The target is a DUF2769 domain-containing protein from Methanomicrobiales, possibly one domain of it: MDKFTEMREKMDKMPAEEKEQAMIKNRSMCICGECPTYSSCMKEKDELLYCLNGKSVCPAVMKGCICPTCPVTGMMGLGKAYYCARGSEQELRGK

The starting binder is a nanobody, numbered sequentially along its chain: QVQLQESGGGLVQAGGSLRLSCAASGTTLSRNIVGWYRQAPGKEREFVATIRRNGITFYADSVKGRFTISRDNAKNTVYLQMNSLKPEDTAVYYCAVADVSPGDDPDGNVYWGQGTQVTVSS

Predicted starting complex, target first:
């Protein structure tokens, strides 16, 4: 079982209060806002954590990806890129 | 061309300390996001620590309180101070820089060093 699956199963078992705190911590660690692909549309909508939440509702133009150095993707064992344009880790694994 | 060179690895007894360095050329580390990663034999590479452009740092739970990432902008170098080392910390340690500048190549924004071996004996 890989690290992403272990972490997702752990989060699925969390009480709602603990899950909310984990997501708040994840947002504080997220570097999407510094990514060259992060647009004004994405910033205005306060979008973060595409790797967990899924692709942006904004049009995404691929201008570079920094996800491999993100604390969130690092802690979750995520190795894919351009989640903001393509979908969450879970969605991409289903494809 | 961006190049990263790690140094400072070696053999150390449990409880000891090491300081890793990541010297960069071809990029300015203070304008980018820099991190340390490690990979033990037979395991996936795991996140250790990162430092953002504004100096905010994050650590993996397994190293928090023992490891400190820092940056010397004048030397264009990032460090990982590793204290209270455990056999479980044995791995090849890599630094990586995420270039936050826009680019045309989707794979061209993250650069990795060659790695430095850290071995912690009991």

All structures and shifts in binding described here are computed, not measured.

The first design makes two changes in the binder's CDR3, Gly103Arg and Asp107Leu. Gly103 forms a backbone-to-backbone hydrogen bond with the target's Lys63, while Asp107 has no steady partner. Predicted affinity improves over the starting binder, and both changes are kept. Arg103 preserves the bond and also packs against Lys63, and Leu107 grazes the target's Tyr82. The added nonpolar contact may explain the gain, though neither change is tested alone.

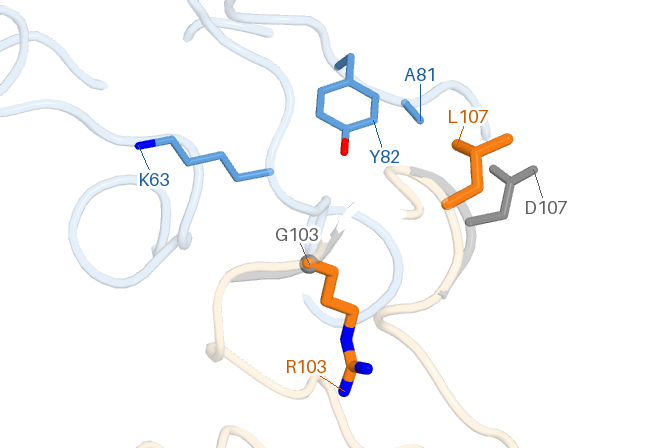
Gly103Arg and Asp107Leu near Lys63, Ala81 and Tyr82, with old side chains gray, new ones orange and target residues blue. Only one of the repeated predictions is pictured each time, with dashes for its possible hydrogen bonds; the text goes by what most predictions agree on, which may be fewer bonds.

Next come Arg52Leu in CDR2 and Ala98Thr in CDR3. Arg52 rests on the target's Ile31 and forms a salt bridge with its Glu34; Ala98 sits against the target's Ile66 and Thr69. In the prediction, this variant seems to bind about as strongly as the best design so far, so neither change is adopted. Leu52 touches Ile31 and Glu34 but cannot pair charges, while Thr98 hydrogen-bonds to Thr69. A loss and a gain may be cancelling.

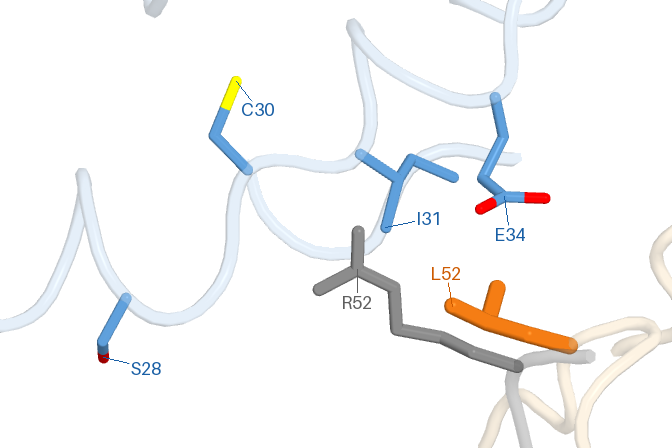
Arg52Leu beside the target's Ser28, Cys30, Ile31 and Glu34.

Phe58Ile alters a CDR2 residue lying on the target's Ser28, Met29 and Pro71, and Pro102Leu a CDR3 residue lying on its Pro36 and Lys63. Together they render the modelled binder far less sticky than the best design so far, and are dropped. No reliable binding arrangement emerges, so there are no new contacts to read. Losing a broad aromatic face or a loop-stiffening proline could each be responsible.

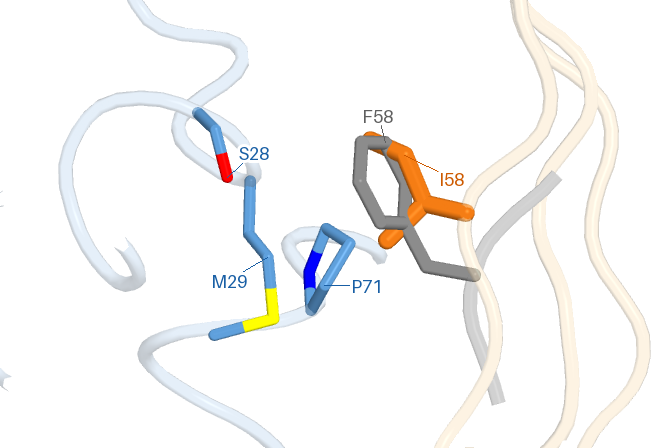
Phe58Ile with the target's Ser28, Met29 and Pro71.

Arg103Glu and Pro106Phe both fall in CDR3. Arg103 holds the target's Lys63, while Pro106 nestles against its Met62 and Tyr82 and hydrogen-bonds to Tyr82 through the backbone. If you make these changes, predicted binding goes down, so the best design so far stands. Glu103 finds no lasting partner, despite a charge that might suit lysine, and Phe106 only skims Met62, Lys63 and Gly64. Loop shape probably matters more here than charge pairing.

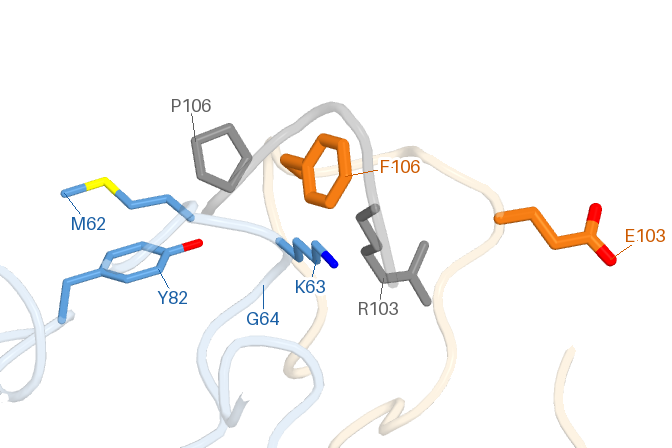
Pro106Phe and Arg103Glu near the target's Met62, Lys63, Gly64 and Tyr82.

Arg103Tyr replaces the same partner of the target's Lys63, and Leu107Lys replaces the light contact with its Tyr82. Computed affinity declines from the best design so far, and the pair is set aside. Tyr103 hardly reaches Lys63, and Lys107 makes no steady contact. The binder's Pro102 also loses the target's Pro36, and Pro106 loses its hydrogen bond, suggesting that this whole stretch of CDR3 loosens.

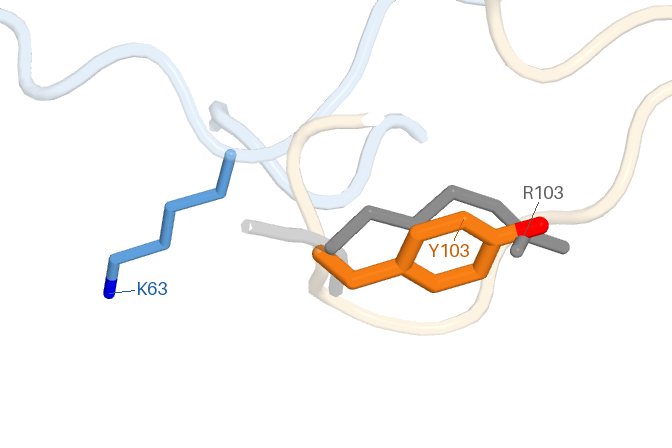
Arg103Tyr beside the target's Lys63.

Ala96Ile and Ala98Thr enlarge two small CDR3 residues. Ala96 just brushes the target's Thr69, and Ala98 contacts its Ile66 and Thr69. The variant appears to bind more strongly in the model and becomes the best design so far. Ile96 packs against Pro68 and Thr69, while Thr98 contacts all three residues and hydrogen-bonds to Thr69. The binder's Ile33 and Thr50 gain contacts with this target loop, although its Tyr37 lets go of Thr69. Modest branched side chains plausibly fill space that the alanines leave empty.

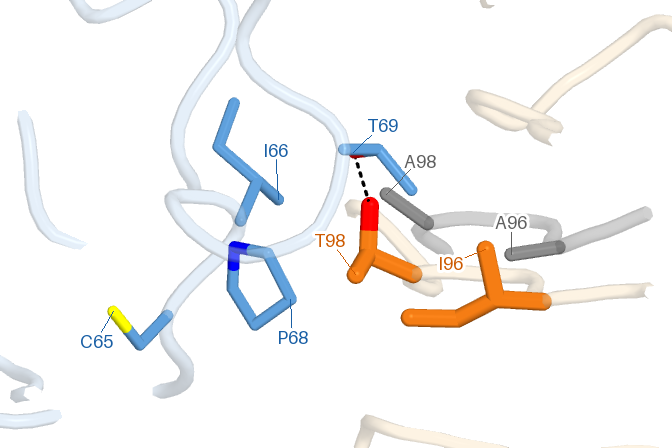
Ala98Thr and Ala96Ile against the target's Cys65, Ile66, Pro68 and Thr69.

Gly35Tyr changes a CDR1 residue that scarcely meets the target's Thr69, and Arg53Gly a CDR2 residue salt-bridged to its Glu34. These make the binder far less sticky in the prediction and are discarded. The model cannot place this variant with confidence. Tyrosine may be too bulky so close to the Thr69 loop, and glycine cannot supply the salt bridge.

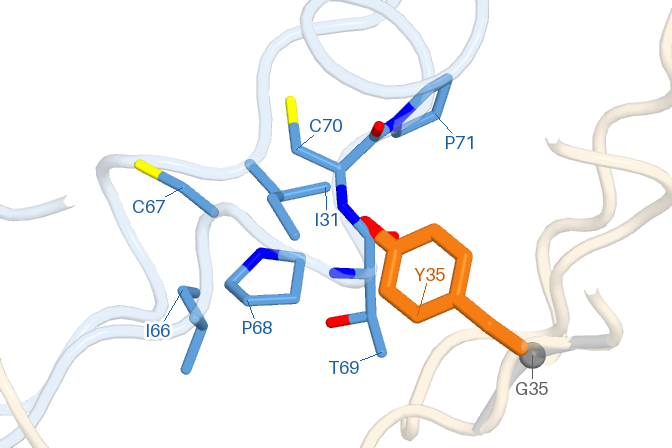
Gly35Tyr laid onto the earlier design's pose, with target residues including Ile66, Pro68, Thr69 and Pro71.

Thr98Ala is paired with Val100Ile in CDR3. Thr98 contacts the target's Ile66, Pro68 and Thr69, whereas Val100 lies only lightly against its Glu34, Pro36 and Ile66. Make both changes and expected binding drops sharply, leaving the best design so far in place. Ala98 lacks the Pro68 contact and the hydrogen bond to Thr69, and the binder's Ile33 slips off Ile66. Ile100 touches as little as valine does, so the missing threonine is the likelier cause.

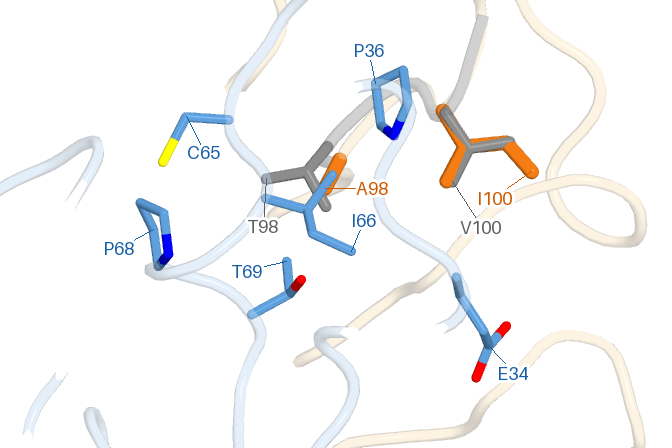
Thr98Ala and Val100Ile near the target's Glu34, Pro36, Ile66, Pro68 and Thr69.

Thr28Ile in CDR1 and Ile56Glu in CDR2 change binder residues that have no steady contact with the target. Predicted affinity improves over the best design so far, and both are carried forward. Neither new side chain finds a steady partner either, so the contacts do not explain the gain.

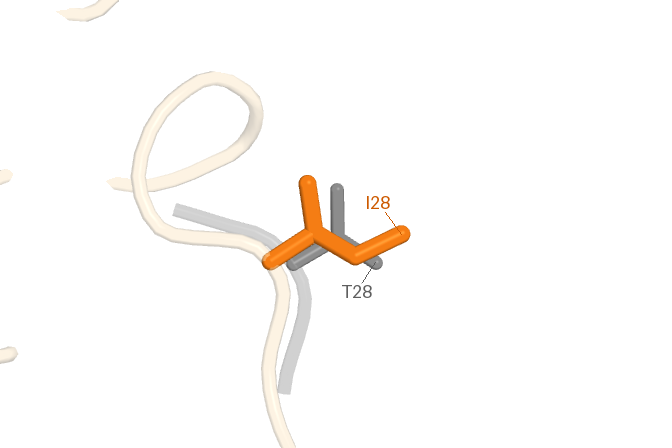
Thr28Ile, with no target residue close enough to be drawn.

Thr98Lys and Asp99Arg put positive charges side by side in CDR3. Thr98 is hydrogen-bonded to the target's Thr69, and Asp99 grazes its Pro36 and Ile66. This variant seems, by computation, to bind far less strongly than the best design so far and is not kept. It has no dependable pose. Long charged side chains probably fit poorly against this snug, largely nonpolar patch.

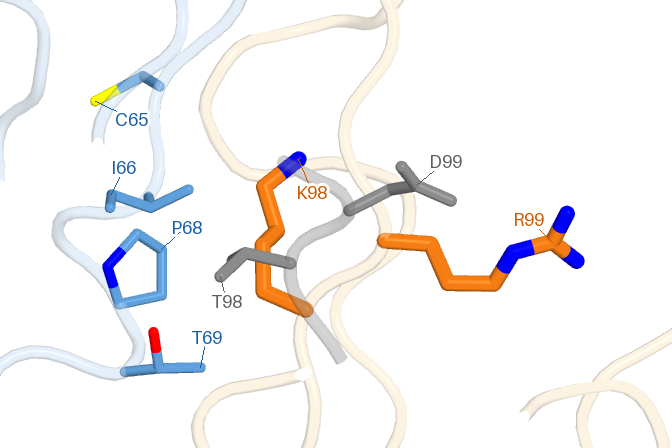
Thr98Lys and Asp99Arg beside the target's Cys65, Ile66, Pro68 and Thr69.

Ile33Met alters a CDR1 residue packed against the target's Ile31, Ile66 and Thr69, while Arg53Asp alters a salt-bridge partner of its Glu34. The pair leaves the modelled binder less sticky than the best design so far and goes no further. Met33 retains those contacts and adds Glu34, but Asp53 puts a negative charge near that glutamate. Repulsion in place of attraction is the likely cost.

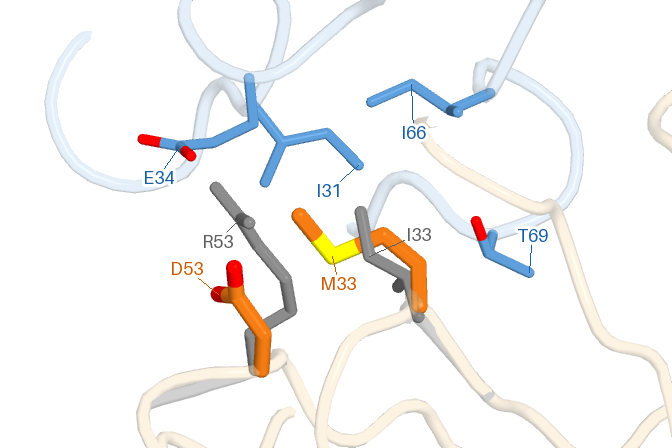
Ile33Met and Arg53Asp with the target's Ile31, Glu34, Ile66 and Thr69.

Thr50His and Phe58Tyr both lie in CDR2. Thr50 hydrogen-bonds to the backbone of the target's Thr69 and touches its Pro71; Phe58 covers its Met29 and Pro71. If you make these changes, computed binding falls steeply, so they are left behind. His50 keeps Pro71 but loses the bond, and Tyr58 moves to Ser28, hydrogen-bonding to its backbone. The binder's Ile33 also leaves Ile66 and Thr69. The new bonding apparently cannot make up for displaced nonpolar packing.

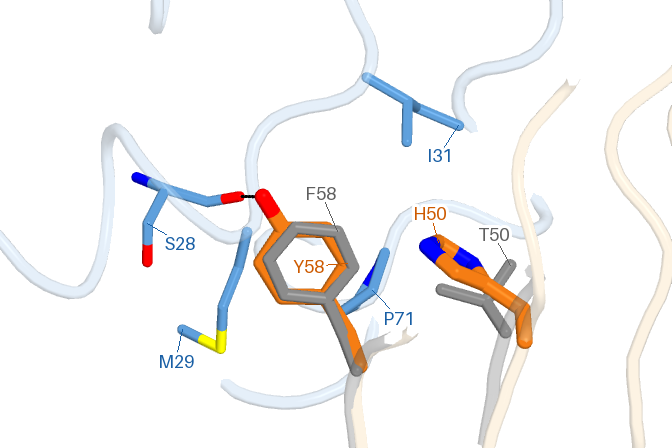
Phe58Tyr and Thr50His near the target's Ser28, Met29, Ile31 and Pro71, with the old binder laid onto the new pose.

Another design combines Thr98Ala with Pro102Tyr. Thr98 sits on the target's Ile66, Pro68 and Thr69, and Pro102 on its Pro36 and Lys63. Predicted affinity shows a large decline from the best design so far, which is retained. Ala98 again gives up Pro68 and the hydrogen bond, and Tyr102 keeps only Lys63. Both changes remove contacts, so both may contribute.

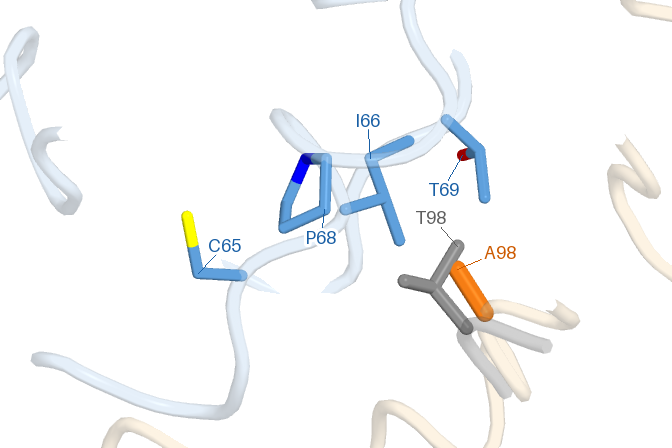
Thr98Ala against the target's Cys65, Ile66, Pro68 and Thr69.

Tyr59Gly strips a CDR2 side chain that skims the target's Met75, and Thr98Leu replaces the hydrogen-bond partner of its Thr69. The variant appears to bind far more weakly in the model than the best design so far and is dropped. No trustworthy complex is predicted. Leucine is larger than threonine and has no hydroxyl, while glycine might unsettle the strand carrying the binder's Phe58.

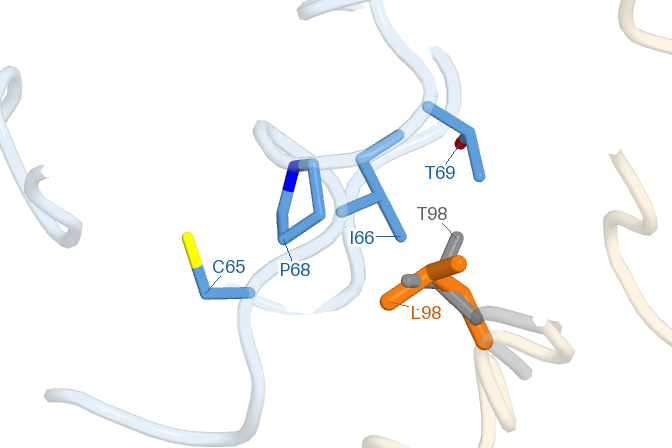
Thr98Leu beside the target's Cys65, Ile66, Pro68 and Thr69.

Ile33Leu and Ile96Thr replace two binder isoleucines, the first touching the target's Ile31, Ile66 and Thr69, the second its Pro68 and Thr69. They render the binder much less sticky by prediction, and neither is kept. Leu33 holds only Ile66, Thr96 scarcely reaches Thr69, and the binder's Thr98 loses Pro68. This surface seems sensitive to side-chain shape as well as to nonpolar bulk.

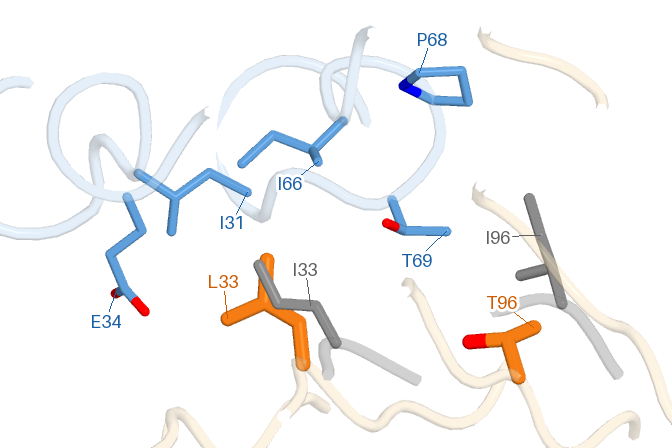
Ile33Leu and Ile96Thr with the target's Ile31, Glu34, Ile66, Pro68 and Thr69.

Val34Ile changes a CDR1 residue in faint contact with the target's Thr69, and Pro102Gln changes the proline against its Pro36 and Lys63. With both made, expected binding goes down, and the best design so far stays. Ile34 behaves much like valine, but Gln102 loses Pro36 and merely brushes Lys63. Proline's compact, rigid ring probably seats the loop better.

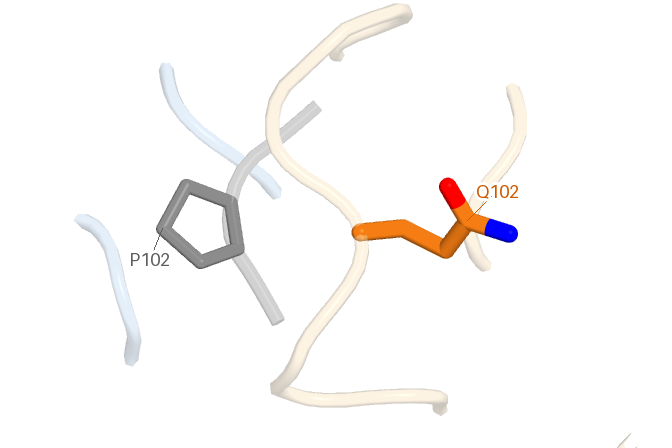
Pro102Gln, with the old binder laid onto the new pose and no target residue close enough to be drawn.

Thr98Ala now accompanies Val100Arg. Thr98 grips the target's Ile66, Pro68 and Thr69, while Val100 grazes its Glu34, Pro36 and Ile66. Computed affinity declines from the best design so far, so the pair is passed over. Arg100 hydrogen-bonds to the backbone of Glu34, but Ala98 loses Pro68 and the bond to Thr69. The new bond may partly compensate, since the other Thr98Ala designs fall further.

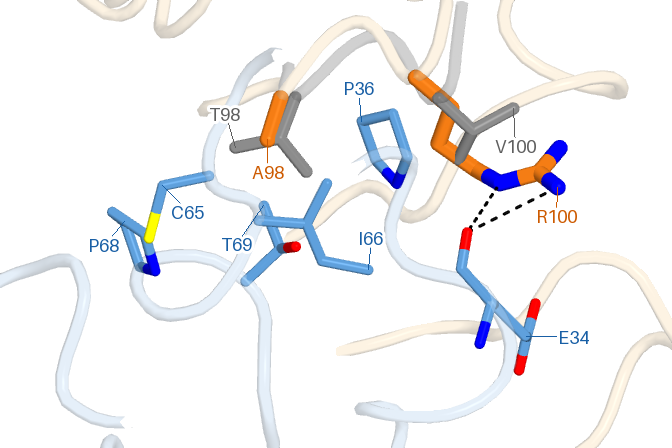
Thr98Ala and Val100Arg near the target's Glu34, Pro36, Ile66, Pro68 and Thr69.

Arg53Ser replaces an arginine paired with the target's Glu34, and Ile96Trp an isoleucine set against its Pro68 and Thr69. This variant seems to bind far less strongly in the prediction than the best design so far and is not adopted. Ser53 hardly meets Glu34, Trp96 contacts only Thr69, and the binder's Ile33 leaves Ile66 and Thr69. A lost salt bridge and an oversized ring are both plausible causes.

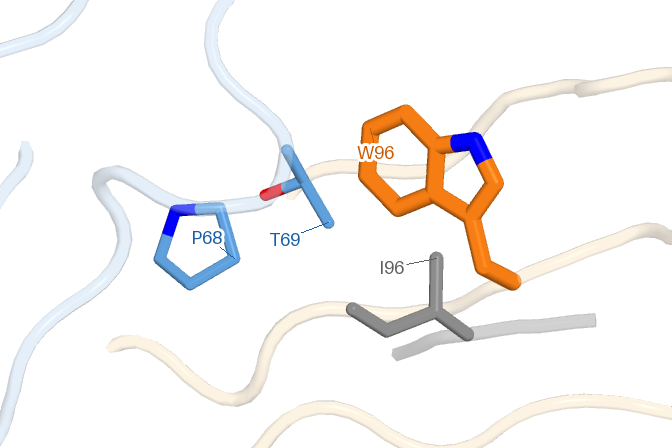
Ile96Trp beside the target's Pro68 and Thr69.

The best design overall carries Thr28Ile, Ile56Glu, Ala96Ile, Ala98Thr, Gly103Arg and Asp107Leu. It is predicted to bind far better than the starting nanobody, through a confidently modelled interface: QVQLQESGGGLVQAGGSLRLSCAASGTILSRNIVGWYRQAPGKEREFVATIRRNGETFYADSVKGRFTISRDNAKNTVYLQMNSLKPEDTAVYYCIVTDVSPRDDPLGNVYWGQGTQVTVSS

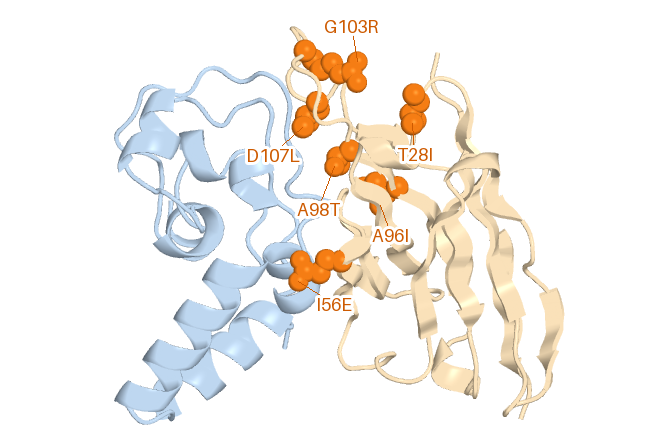
The final complex, with the target pale blue, the binder pale orange and side chains that differ from the start as orange spheres.

The predictions favor a close fit around the target's Ile66, Pro68 and Thr69, supplied by isoleucines at binder positions 33 and 96 and by threonines at 50 and 98, whose small polar side chains suit hydrogen bonding to Thr69. Phe58 covers the target's Met29 and Pro71. The target's Glu34 is met by Arg52 and Arg53, though a design with leucine at 52 holds level. Along CDR3, the predictions favor prolines at 102 and 106, arginine at 103 and leucine at 107, facing the target's Pro36, Met62, Lys63 and Tyr82.

They disfavor large rings near the Thr69 loop, shrinking or lengthening Thr98, losing the positive charge at 53, and replacing either of those prolines. Because every change comes with a partner, these preferences are inferred from pairs and remain predictions.